# Design review: an antibody Fv against a Dyadobacter HicB antitoxin

The surface covered by this antibody Fv consists of several β-strands, their adjoining loops and a neighbouring helix. It is rich in acidic and amide side chains, with a few hydrophobic ones among them. The target is a HicB family antitoxin from a type II toxin-antitoxin system of Dyadobacter, and the sequence shown may be one domain of it. Every verdict on binding here, like every structure, comes from computation rather than measurement.

Target sequence: MKKPKIVLEVIKEEDGFSAIADIDDKFIGTQGDNMDELKQNILEVVNLTFSEDGFTYSIDEIELRLPIEKPETLLH

Starting design: VH: QVQLVQSGAEVKKPGASVKVSCKASGYTFTNSYMHWVRQAPGQGLEWMGRINANTGTTKYAPRLQDRVTMTRDTSTSTVYMELSSLRSEDTAVYYCARSNHSLHASMDYWGQGTTVTVSS VL: DVVMTQSPLSLPVTLGQPASISCKSSQSLQMTKLISMLNWFQQRPGQSPRRLIYEASKRDSGVPDRFSGSGSGTDFTLKISRVEAEDVGVYYCMQGRHTRPTFGQGTRLEIK

Computed backbone of the complex, before any changes:
Amino acid sequence: MKKPKIVLEVIKEEDGFSAIADIDDKFIGTQGDNMDELKQNILEVVNLTFSEDGFTYSIDEIELRLPIEKPETLLH
Amino acid sequence: QVQLVQSGAEVKKPGASVKVSCKASGYTFTNSYMHWVRQAPGQGLEWMGRINANTGTTKYAPRLQDRVTMTRDTSTSTVYMELSSLRSEDTAVYYCARSNHSLHASMDYWGQGTTVTVSS
Amino acid sequence: DVVMTQSPLSLPVTLGQPASISCKSSQSLQMTKLISMLNWFQQRPGQSPRRLIYEASKRDSGVPDRFSGSGSGTDFTLKISRVEAEDVGVYYCMQGRHTRPTFGQGTRLEIK
């Protein structure tokens, strides 16, 4: 089984962040009050999700796609 | 087997404080949030706040944030909720409830509840 | 905060008949196109709440298949296909999409 590439979409919330992905039919979702907490939770959830498949991730192996600062450009 | 065991019932006077404990077992304590939810007699469920068991960071319900403090002790796998300046309307059963840091496991296990009675 | 509105608040049901509970949120609970962060809890008399349904439609382990959840976005339904005596209690929806979880008012299910 190949080690999946982990790419999470980050969503800005009213007072924090969420991060989500669907990878190999597994939903990954977590949250954090700030980016440091978010990154810690991402690392834990990803490793919890994939450790049973024999994979271990470091934070630099996980790509975060941050939200665009100007929402009107997203409409087009 | 996940277990959350809470401290015993408390009777308090208005103006006092109460500190309720919740001891976790059967899972990795630091991979979770612990929530506190209370229920006044005959009423619904009210979320009070939560603590990240790993970092100790907290988020509180705005109505309670001036009076509630949540802490944890990783060496005993225990979370504490302290509510100060007690009023009669704080009479309730107080529950701890676990969720891991994944969104889909929100409040999957609950403690047995701790009755706090505030009376003069 | 996201307001969760349940109906009915009181639900007398004849044993063996179906029951249906509605939950509506003031904001979308959609996390992905397929996933809404809506939970259902059962609280039997004198007991702690127990989670029945997560992600709007997924049953927890050990929950009987007569319980089902449906809906997405802002409108959700819990159904019990045939009510049994052990189903007596209060049912709560809770949203987990937004920063501060919020509960519906509860629906008291009773056997008439």

Numbering is sequential along each chain and follows no antibody scheme.

In the starting model, heavy-chain Tyr33, Thr57, His101 and Ser102 meet the target helix, while heavy-chain Leu103 lies along the strand from Gly29 to Gln31. Basic residues from both chains pair with target Glu13, Asp15 and Asp33, and CDR-L1 covers target Ile20 and Phe27. Each trial mutates the incumbent, the best design so far, and is ranked against it.

## 1. Heavy-chain Y33F

Heavy-chain Tyr33, in CDR-H1, rests against target Gln31 and hydrogen-bonds to Glu37 and Asn41 on the helix. Y33F removes only its hydroxyl. The predicted binding outlook is negative, and the starting design stays.

The variant cannot be placed reliably on the target, so its contacts are unknown. The hydroxyl probably matters because a bare ring cannot make those hydrogen bonds.

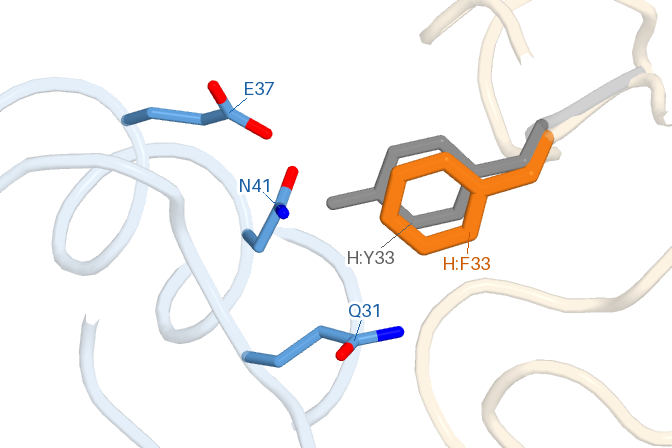
Heavy-chain Y33F is overlaid on the earlier pose near target Gln31, Glu37 and Asn41, with the old side chain gray, the new one orange and target residues blue. Only one of the repeated predictions is pictured each time, with dashes for its possible hydrogen bonds; the discussion ignores those that don't recur across predictions.

## 2. Light-chain T99M

Light-chain Thr99, in CDR-L3, touches target Asp15 and hydrogen-bonds to it. T99M substitutes a longer, flexible, nonpolar side chain. In this mutant, predicted target binding is enhanced, and it becomes the incumbent.

Met99 gives up the hydrogen bond but lies against target Glu13, Asp15 and Gln31. The broader packing appears to outweigh that loss, since even polar residues offer carbon atoms to rest against.

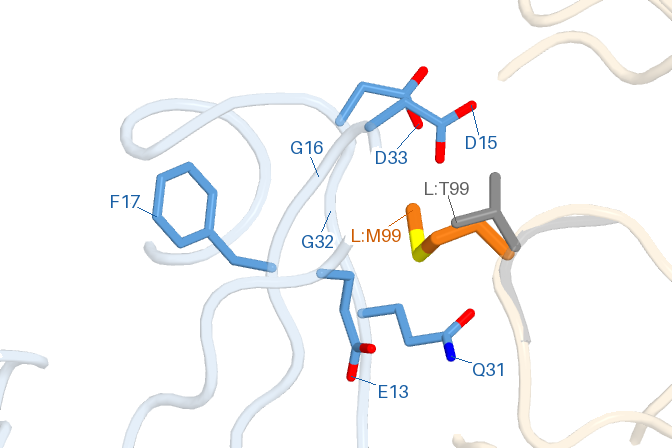
Light-chain T99M is shown with nearby target residues, including Glu13, Asp15 and Gln31.

## 3. Heavy-chain H104P

Heavy-chain His104, in CDR-H3, sits against target Phe27. H104P yields a binder that is expected to grip the target more firmly than the incumbent, and the mutation is carried forward.

Pro104 makes no consistent target contact in this model, and heavy-chain Thr57 now touches target Glu37 without hydrogen-bonding to it. These contacts do not explain the gain. Proline restricts the backbone and may steady the loop in a useful shape.

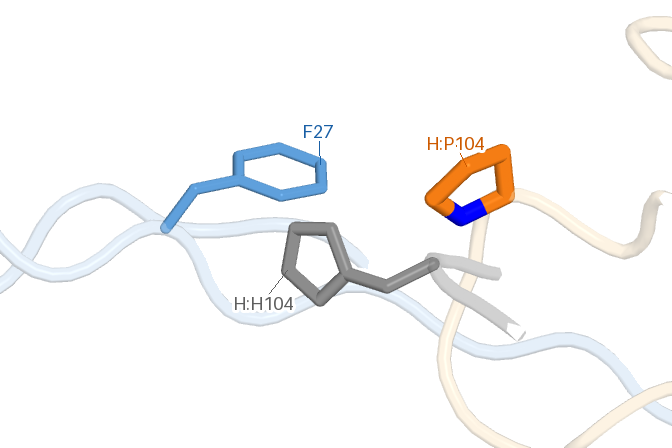
Heavy-chain H104P is shown beside target Phe27.

## 4. Heavy-chain L103H

Heavy-chain Leu103, in CDR-H3, lies across target Gly29, Thr30 and Gln31, and its backbone hydrogen-bonds to that of Gly29. L103H puts a polar ring there. Predicted binding strength seems far lower than for the incumbent, which stays.

His103 has no stable hold on the strand. Heavy-chain Asn31 and Thr57 also lose their packing against target Glu44 and Glu37, respectively. Leucine's branched, nonpolar shape may seat the loop so that the backbones can pair.

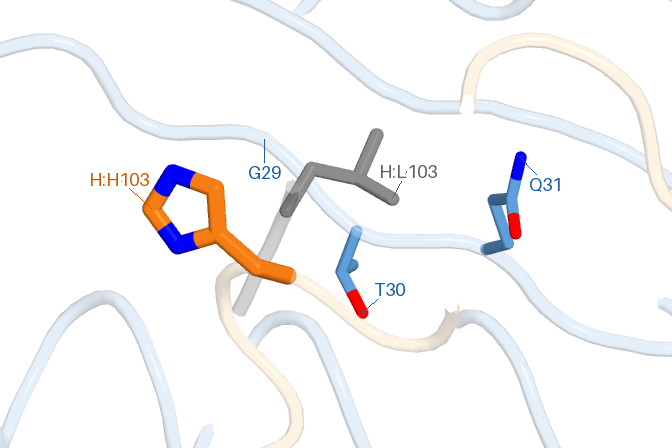
Heavy-chain L103H is shown with target Gly29, Thr30 and Gln31.

## 5. Heavy-chain Y33H + heavy-chain N52Y + light-chain H98Y

Heavy-chain Tyr33, which hydrogen-bonds to target Glu37 and Asn41, becomes histidine. Heavy-chain Asn52 in CDR-H2, also bonded to Glu37, becomes tyrosine, as does light-chain His98 in CDR-L3, which has no regular target contact. Binding-wise, the variant is predicted to be severely impaired, and none of its mutations is kept.

No trustworthy pose emerges. Disturbed hydrogen bonding around target Glu37 is a plausible cause, but the effects of the three mutations cannot be separated.

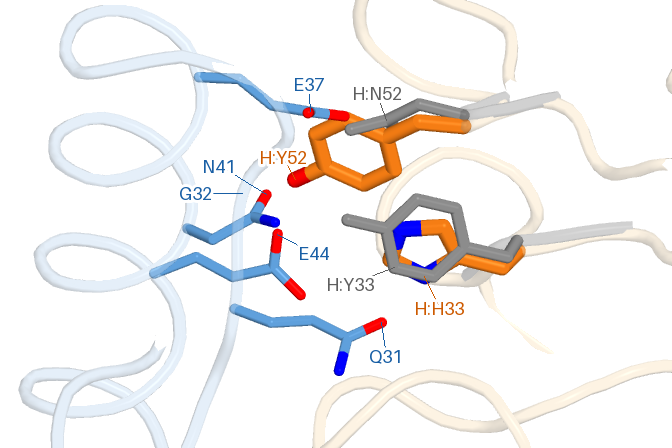
Heavy-chain Y33H + N52Y is overlaid on the earlier pose, with target residues including Glu37, Asn41 and Glu44.

## 6. Heavy-chain L103K

L103K replaces heavy-chain Leu103, which runs along target Gly29 to Gln31, with a long, positively charged side chain. The computed binding outlook is negative, so leucine stays.

Lys103 does not settle on the target, although neighbouring heavy-chain Pro104 now touches target Thr30 and Gln31. A positive charge might seem suited to an acidic target, but this stretch of strand is uncharged and appears to prefer leucine's shape.

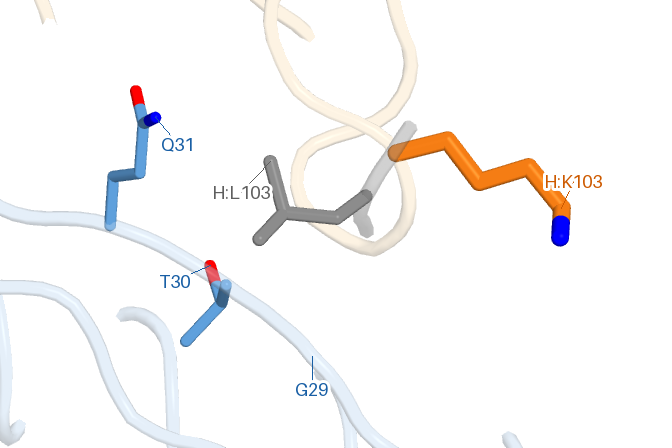
Heavy-chain L103K is shown with target Gly29, Thr30 and Gln31.

## 7. Heavy-chain L103S

L103S puts a small, polar residue where heavy-chain Leu103 covers the same target strand. In this mutant, modelled target binding is greatly diminished, and the incumbent stands.

Ser103 keeps neither the packing nor the backbone hydrogen bond to target Gly29. Serine has the same backbone groups as leucine, which suggests that the bond depends on the side chain holding them in place.

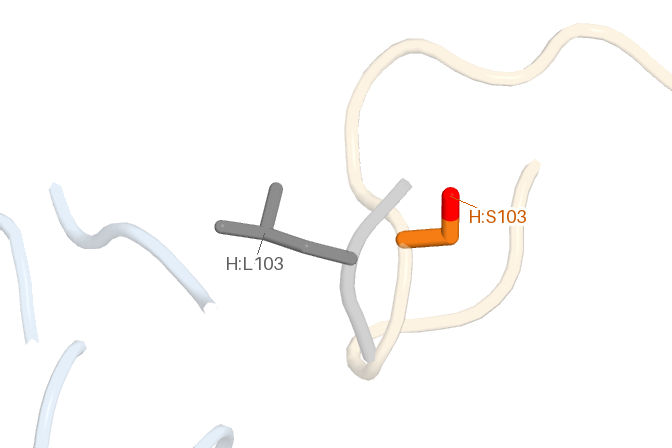
Heavy-chain L103S is shown with the earlier binder overlaid on the new pose, where no target residue is near enough to draw.

## 8. Heavy-chain Y33F

Y33F is now made in the design carrying light-chain T99M + heavy-chain H104P, where heavy-chain Tyr33 still hydrogen-bonds to target Glu37 and Asn41. It yields a binder predicted to grip the target far less firmly than the incumbent, and tyrosine is retained.

As in trial 1, the model finds no dependable placement. A loss in both backgrounds strengthens the inference that the hydroxyl anchors the binder to the helix.

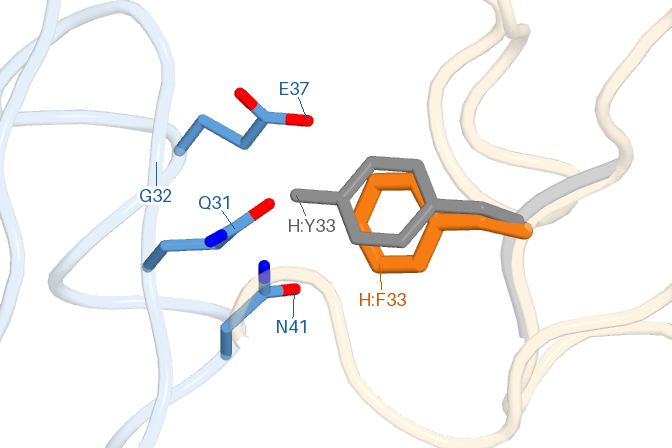
Heavy-chain Y33F is overlaid on the earlier pose near target Gln31, Gly32, Glu37 and Asn41.

## 9. Heavy-chain Y33F + heavy-chain S102G + light-chain R97E

Here heavy-chain Tyr33 loses the hydroxyl directed at target Glu37 and Asn41, and heavy-chain Ser102 in CDR-H3, which touches target Val45, becomes glycine. Light-chain Arg97 in CDR-L3, salt-bridged to target Glu13, has its charge reversed. Computed binding strength seems far below that of the incumbent, which is kept.

The pose is too uncertain to read. Glutamate would be expected to repel target Glu13, but Y33F alone already causes a large predicted loss, so the cost of the other mutations is unknown.

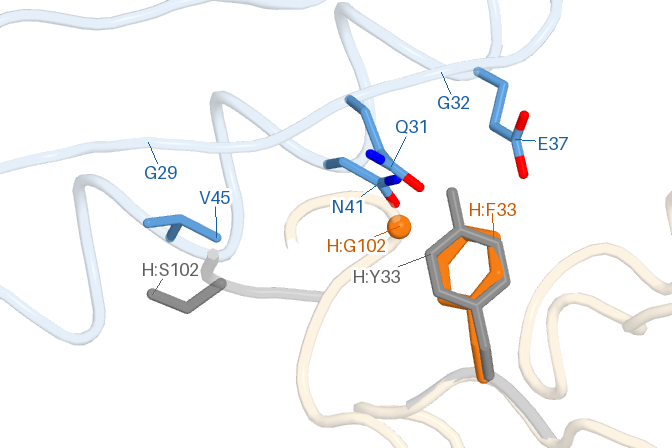
Heavy-chain Y33F + S102G is overlaid on the earlier pose, with target residues including Glu37, Asn41 and Val45.

## 10. Heavy-chain H101F + heavy-chain L103K + light-chain M31L

Heavy-chain His101, in CDR-H3, rests against and hydrogen-bonds to target Asn41 and Glu44, while its backbone bonds to Thr30. It becomes phenylalanine, and heavy-chain Leu103 on the target strand becomes lysine. Light-chain Met31, in CDR-L1 over target Ile20 and Phe27, becomes leucine. In terms of predicted binding, the variant is heavily impaired, and it is set aside.

Heavy-chain Phe101 keeps the packing and backbone bond but lacks the side-chain hydrogen bonds, and Lys103 only grazes target Gly29. Light-chain Leu31 preserves methionine's contacts. Elsewhere, heavy-chain Tyr33 gains a bond to the backbone of target Gln31 and heavy-chain Pro104 meets the strand, while heavy-chain Asn31 and Thr57 lose their helix packing. The CDR-H3 mutations are the likelier causes, though their shares are unresolved.

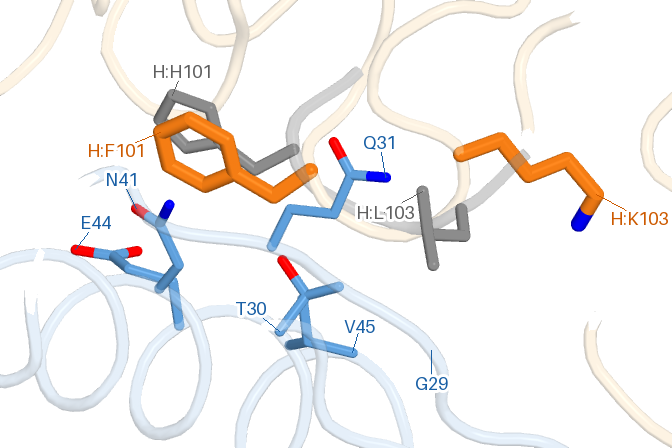
Heavy-chain H101F + L103K is shown with target residues including Gly29, Thr30, Asn41 and Glu44.

## 11. Light-chain R100I

Light-chain Arg100, in CDR-L3, forms a salt bridge with target Asp15. R100I substitutes a shorter, uncharged side chain. The modelled binding outlook is negative, and arginine stays.

Ile100 makes no lasting contact, and heavy-chain Lys59 also loses its salt bridge to Asp15. The two basic residues may work together to hold this acidic loop.

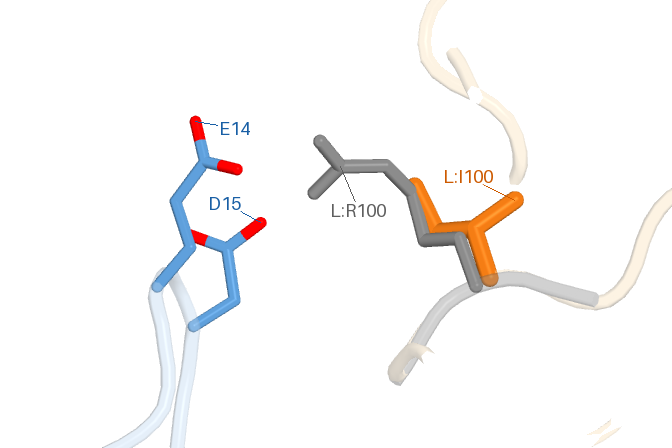
Light-chain R100I is shown with target Glu14 and Asp15.

## 12. Heavy-chain R50S

Heavy-chain Arg50, in CDR-H2, hydrogen-bonds to target Gln31 and forms a salt bridge with Asp33. In the R50S mutant, predicted target binding is sharply diminished, so the incumbent remains.

The model cannot position this variant with confidence. Serine has neither the reach nor the charge of arginine, and probably leaves both target residues without that partner.

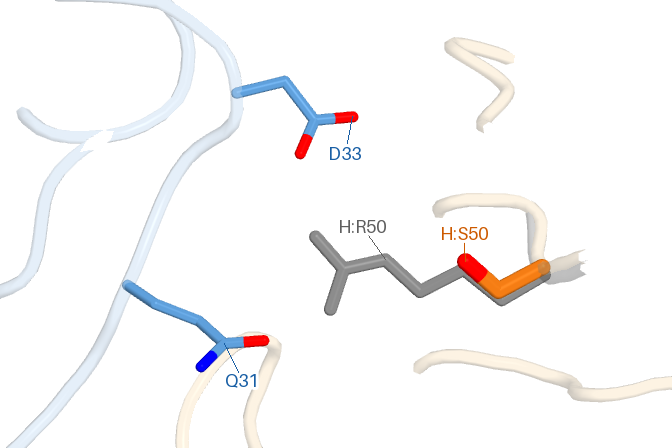
Heavy-chain R50S is overlaid on the earlier pose near target Gln31 and Asp33.

## 13. Heavy-chain L103Y

L103Y places a large aromatic side chain where heavy-chain Leu103 meets target Gly29, Thr30 and Gln31. The resulting binder is expected to hold the target less firmly than the incumbent and is not kept.

Tyr103 merely brushes target Phe27 and loses leucine's contacts. Together with the histidine, lysine and serine variants, this suggests that the site calls for an aliphatic fit that size alone cannot supply.

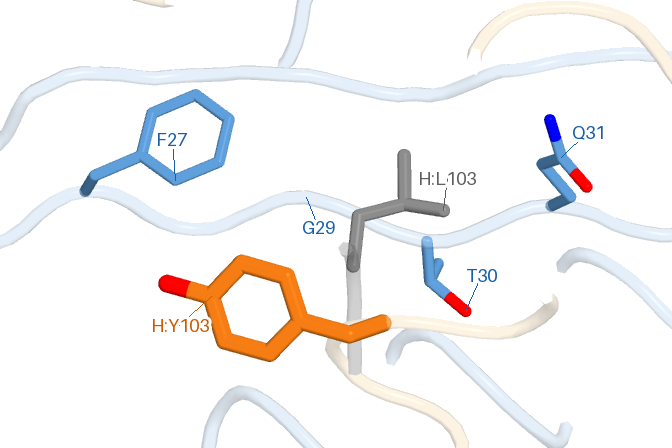
Heavy-chain L103Y is shown with target Phe27, Gly29, Thr30 and Gln31.

## 14. Heavy-chain H101Q

Heavy-chain His101 links target Thr30 on the strand with Asn41 and Glu44 on the helix. H101Q exchanges its ring for a flexible amide. Predicted binding strength seems much lower than for the incumbent, and histidine is retained.

Gln101 still touches Asn41 and Glu44 but makes none of histidine's hydrogen bonds. Heavy-chain Asn31, Asn52 and Thr57 lose helix contacts, while heavy-chain Arg50 gains a salt bridge to target Glu37. Light-chain Thr32 and Leu34 pick up target Ile20 and Phe27, respectively. The interface appears to shift, perhaps because this position needs a ring that is both rigid and polar.

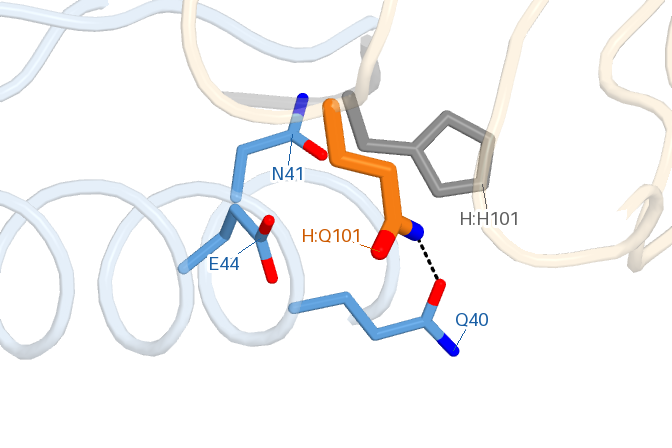
Heavy-chain H101Q is shown with the earlier binder overlaid on the new pose, near target Gln40, Asn41 and Glu44.

## 15. Heavy-chain T55K + heavy-chain T57N + light-chain I35R

In CDR-H2, heavy-chain Thr55 only skims target Glu37 and Gln40, and heavy-chain Thr57 rests against Asp33 and Glu37. They become lysine and asparagine, while light-chain Ile35, in CDR-L1 against target Phe27, becomes arginine. Binding-wise, the variant is predicted to be improved, and all three mutations are kept.

Heavy-chain Lys55 lies along target Glu37 and Gln40 and hydrogen-bonds to the latter. Heavy-chain Asn57 hydrogen-bonds to target Asp33 and Glu37, and light-chain Arg35 maintains the contact with Phe27. Longer hydrogen-bond donors and added positive charge plausibly suit this acidic surface, but no single mutation can take the credit.

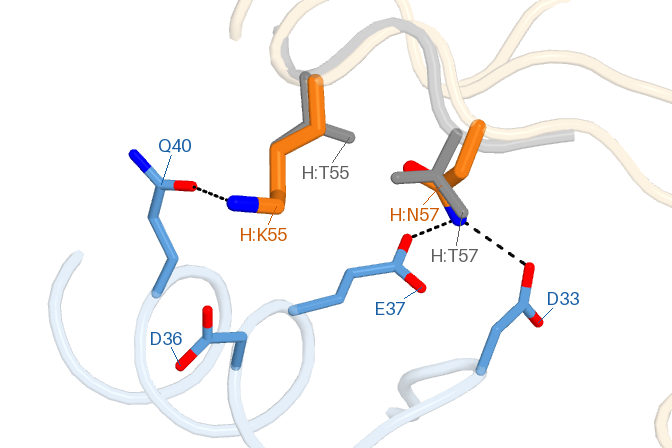
Heavy-chain T55K + T57N is shown with target Asp33, Asp36, Glu37 and Gln40.

## The resulting design

The best design of the series is that of trial 15, which carries heavy-chain T55K + T57N + H104P and light-chain I35R + T99M. Its predicted binding ranks far above that of the start, and its interface is modelled with confidence.

Final design: VH: QVQLVQSGAEVKKPGASVKVSCKASGYTFTNSYMHWVRQAPGQGLEWMGRINANKGNTKYAPRLQDRVTMTRDTSTSTVYMELSSLRSEDTAVYYCARSNHSLPASMDYWGQGTTVTVSS VL: DVVMTQSPLSLPVTLGQPASISCKSSQSLQMTKLRSMLNWFQQRPGQSPRRLIYEASKRDSGVPDRFSGSGSGTDFTLKISRVEAEDVGVYYCMQGRHMRPTFGQGTRLEIK

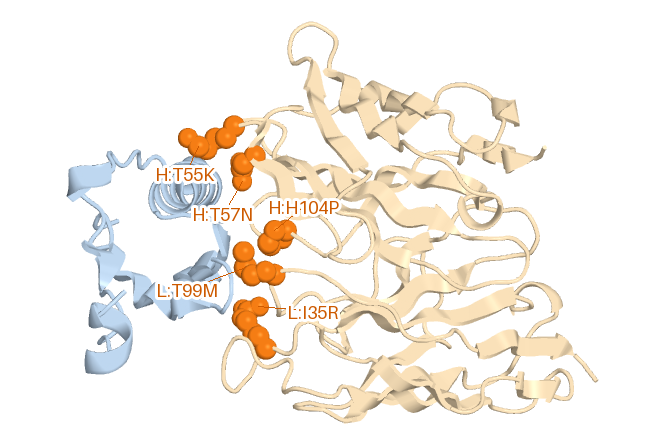
The whole final complex is shown with the target pale blue, the binder pale orange and the side chains that differ from the start as orange spheres.

## What this target wants from a binder

At the target helix, the predictions favor rings that can hydrogen-bond: heavy-chain Tyr33 for Glu37 and Asn41, and heavy-chain His101 for Asn41 and Glu44. At the acidic loops they favor long, basic side chains, with heavy-chain Arg50 on Asp33 and light-chain Arg100 on Asp15. Heavy-chain Lys59 and light-chain Arg97 also form salt bridges, though neither is tested alone.

In CDR-H3, they favor proline at heavy-chain 104 and leucine at 103 over every alternative tried. Leu103 is not among the steady contacts of the final model, where Pro104 touches target Gln31, so part of its role may be to shape the loop. Methionine is favored over threonine at light-chain 99, apparently for its wider packing. Heavy-chain Lys55 and Asn57 and light-chain Arg35 are supported only as a set.

The predictions argue against removing the hydroxyl of heavy-chain Tyr33, trading heavy-chain His101 for a flexible amide, putting polar, charged or aromatic residues at heavy-chain 103, or replacing the arginines that face target Asp15 and Asp33 with shorter, neutral side chains.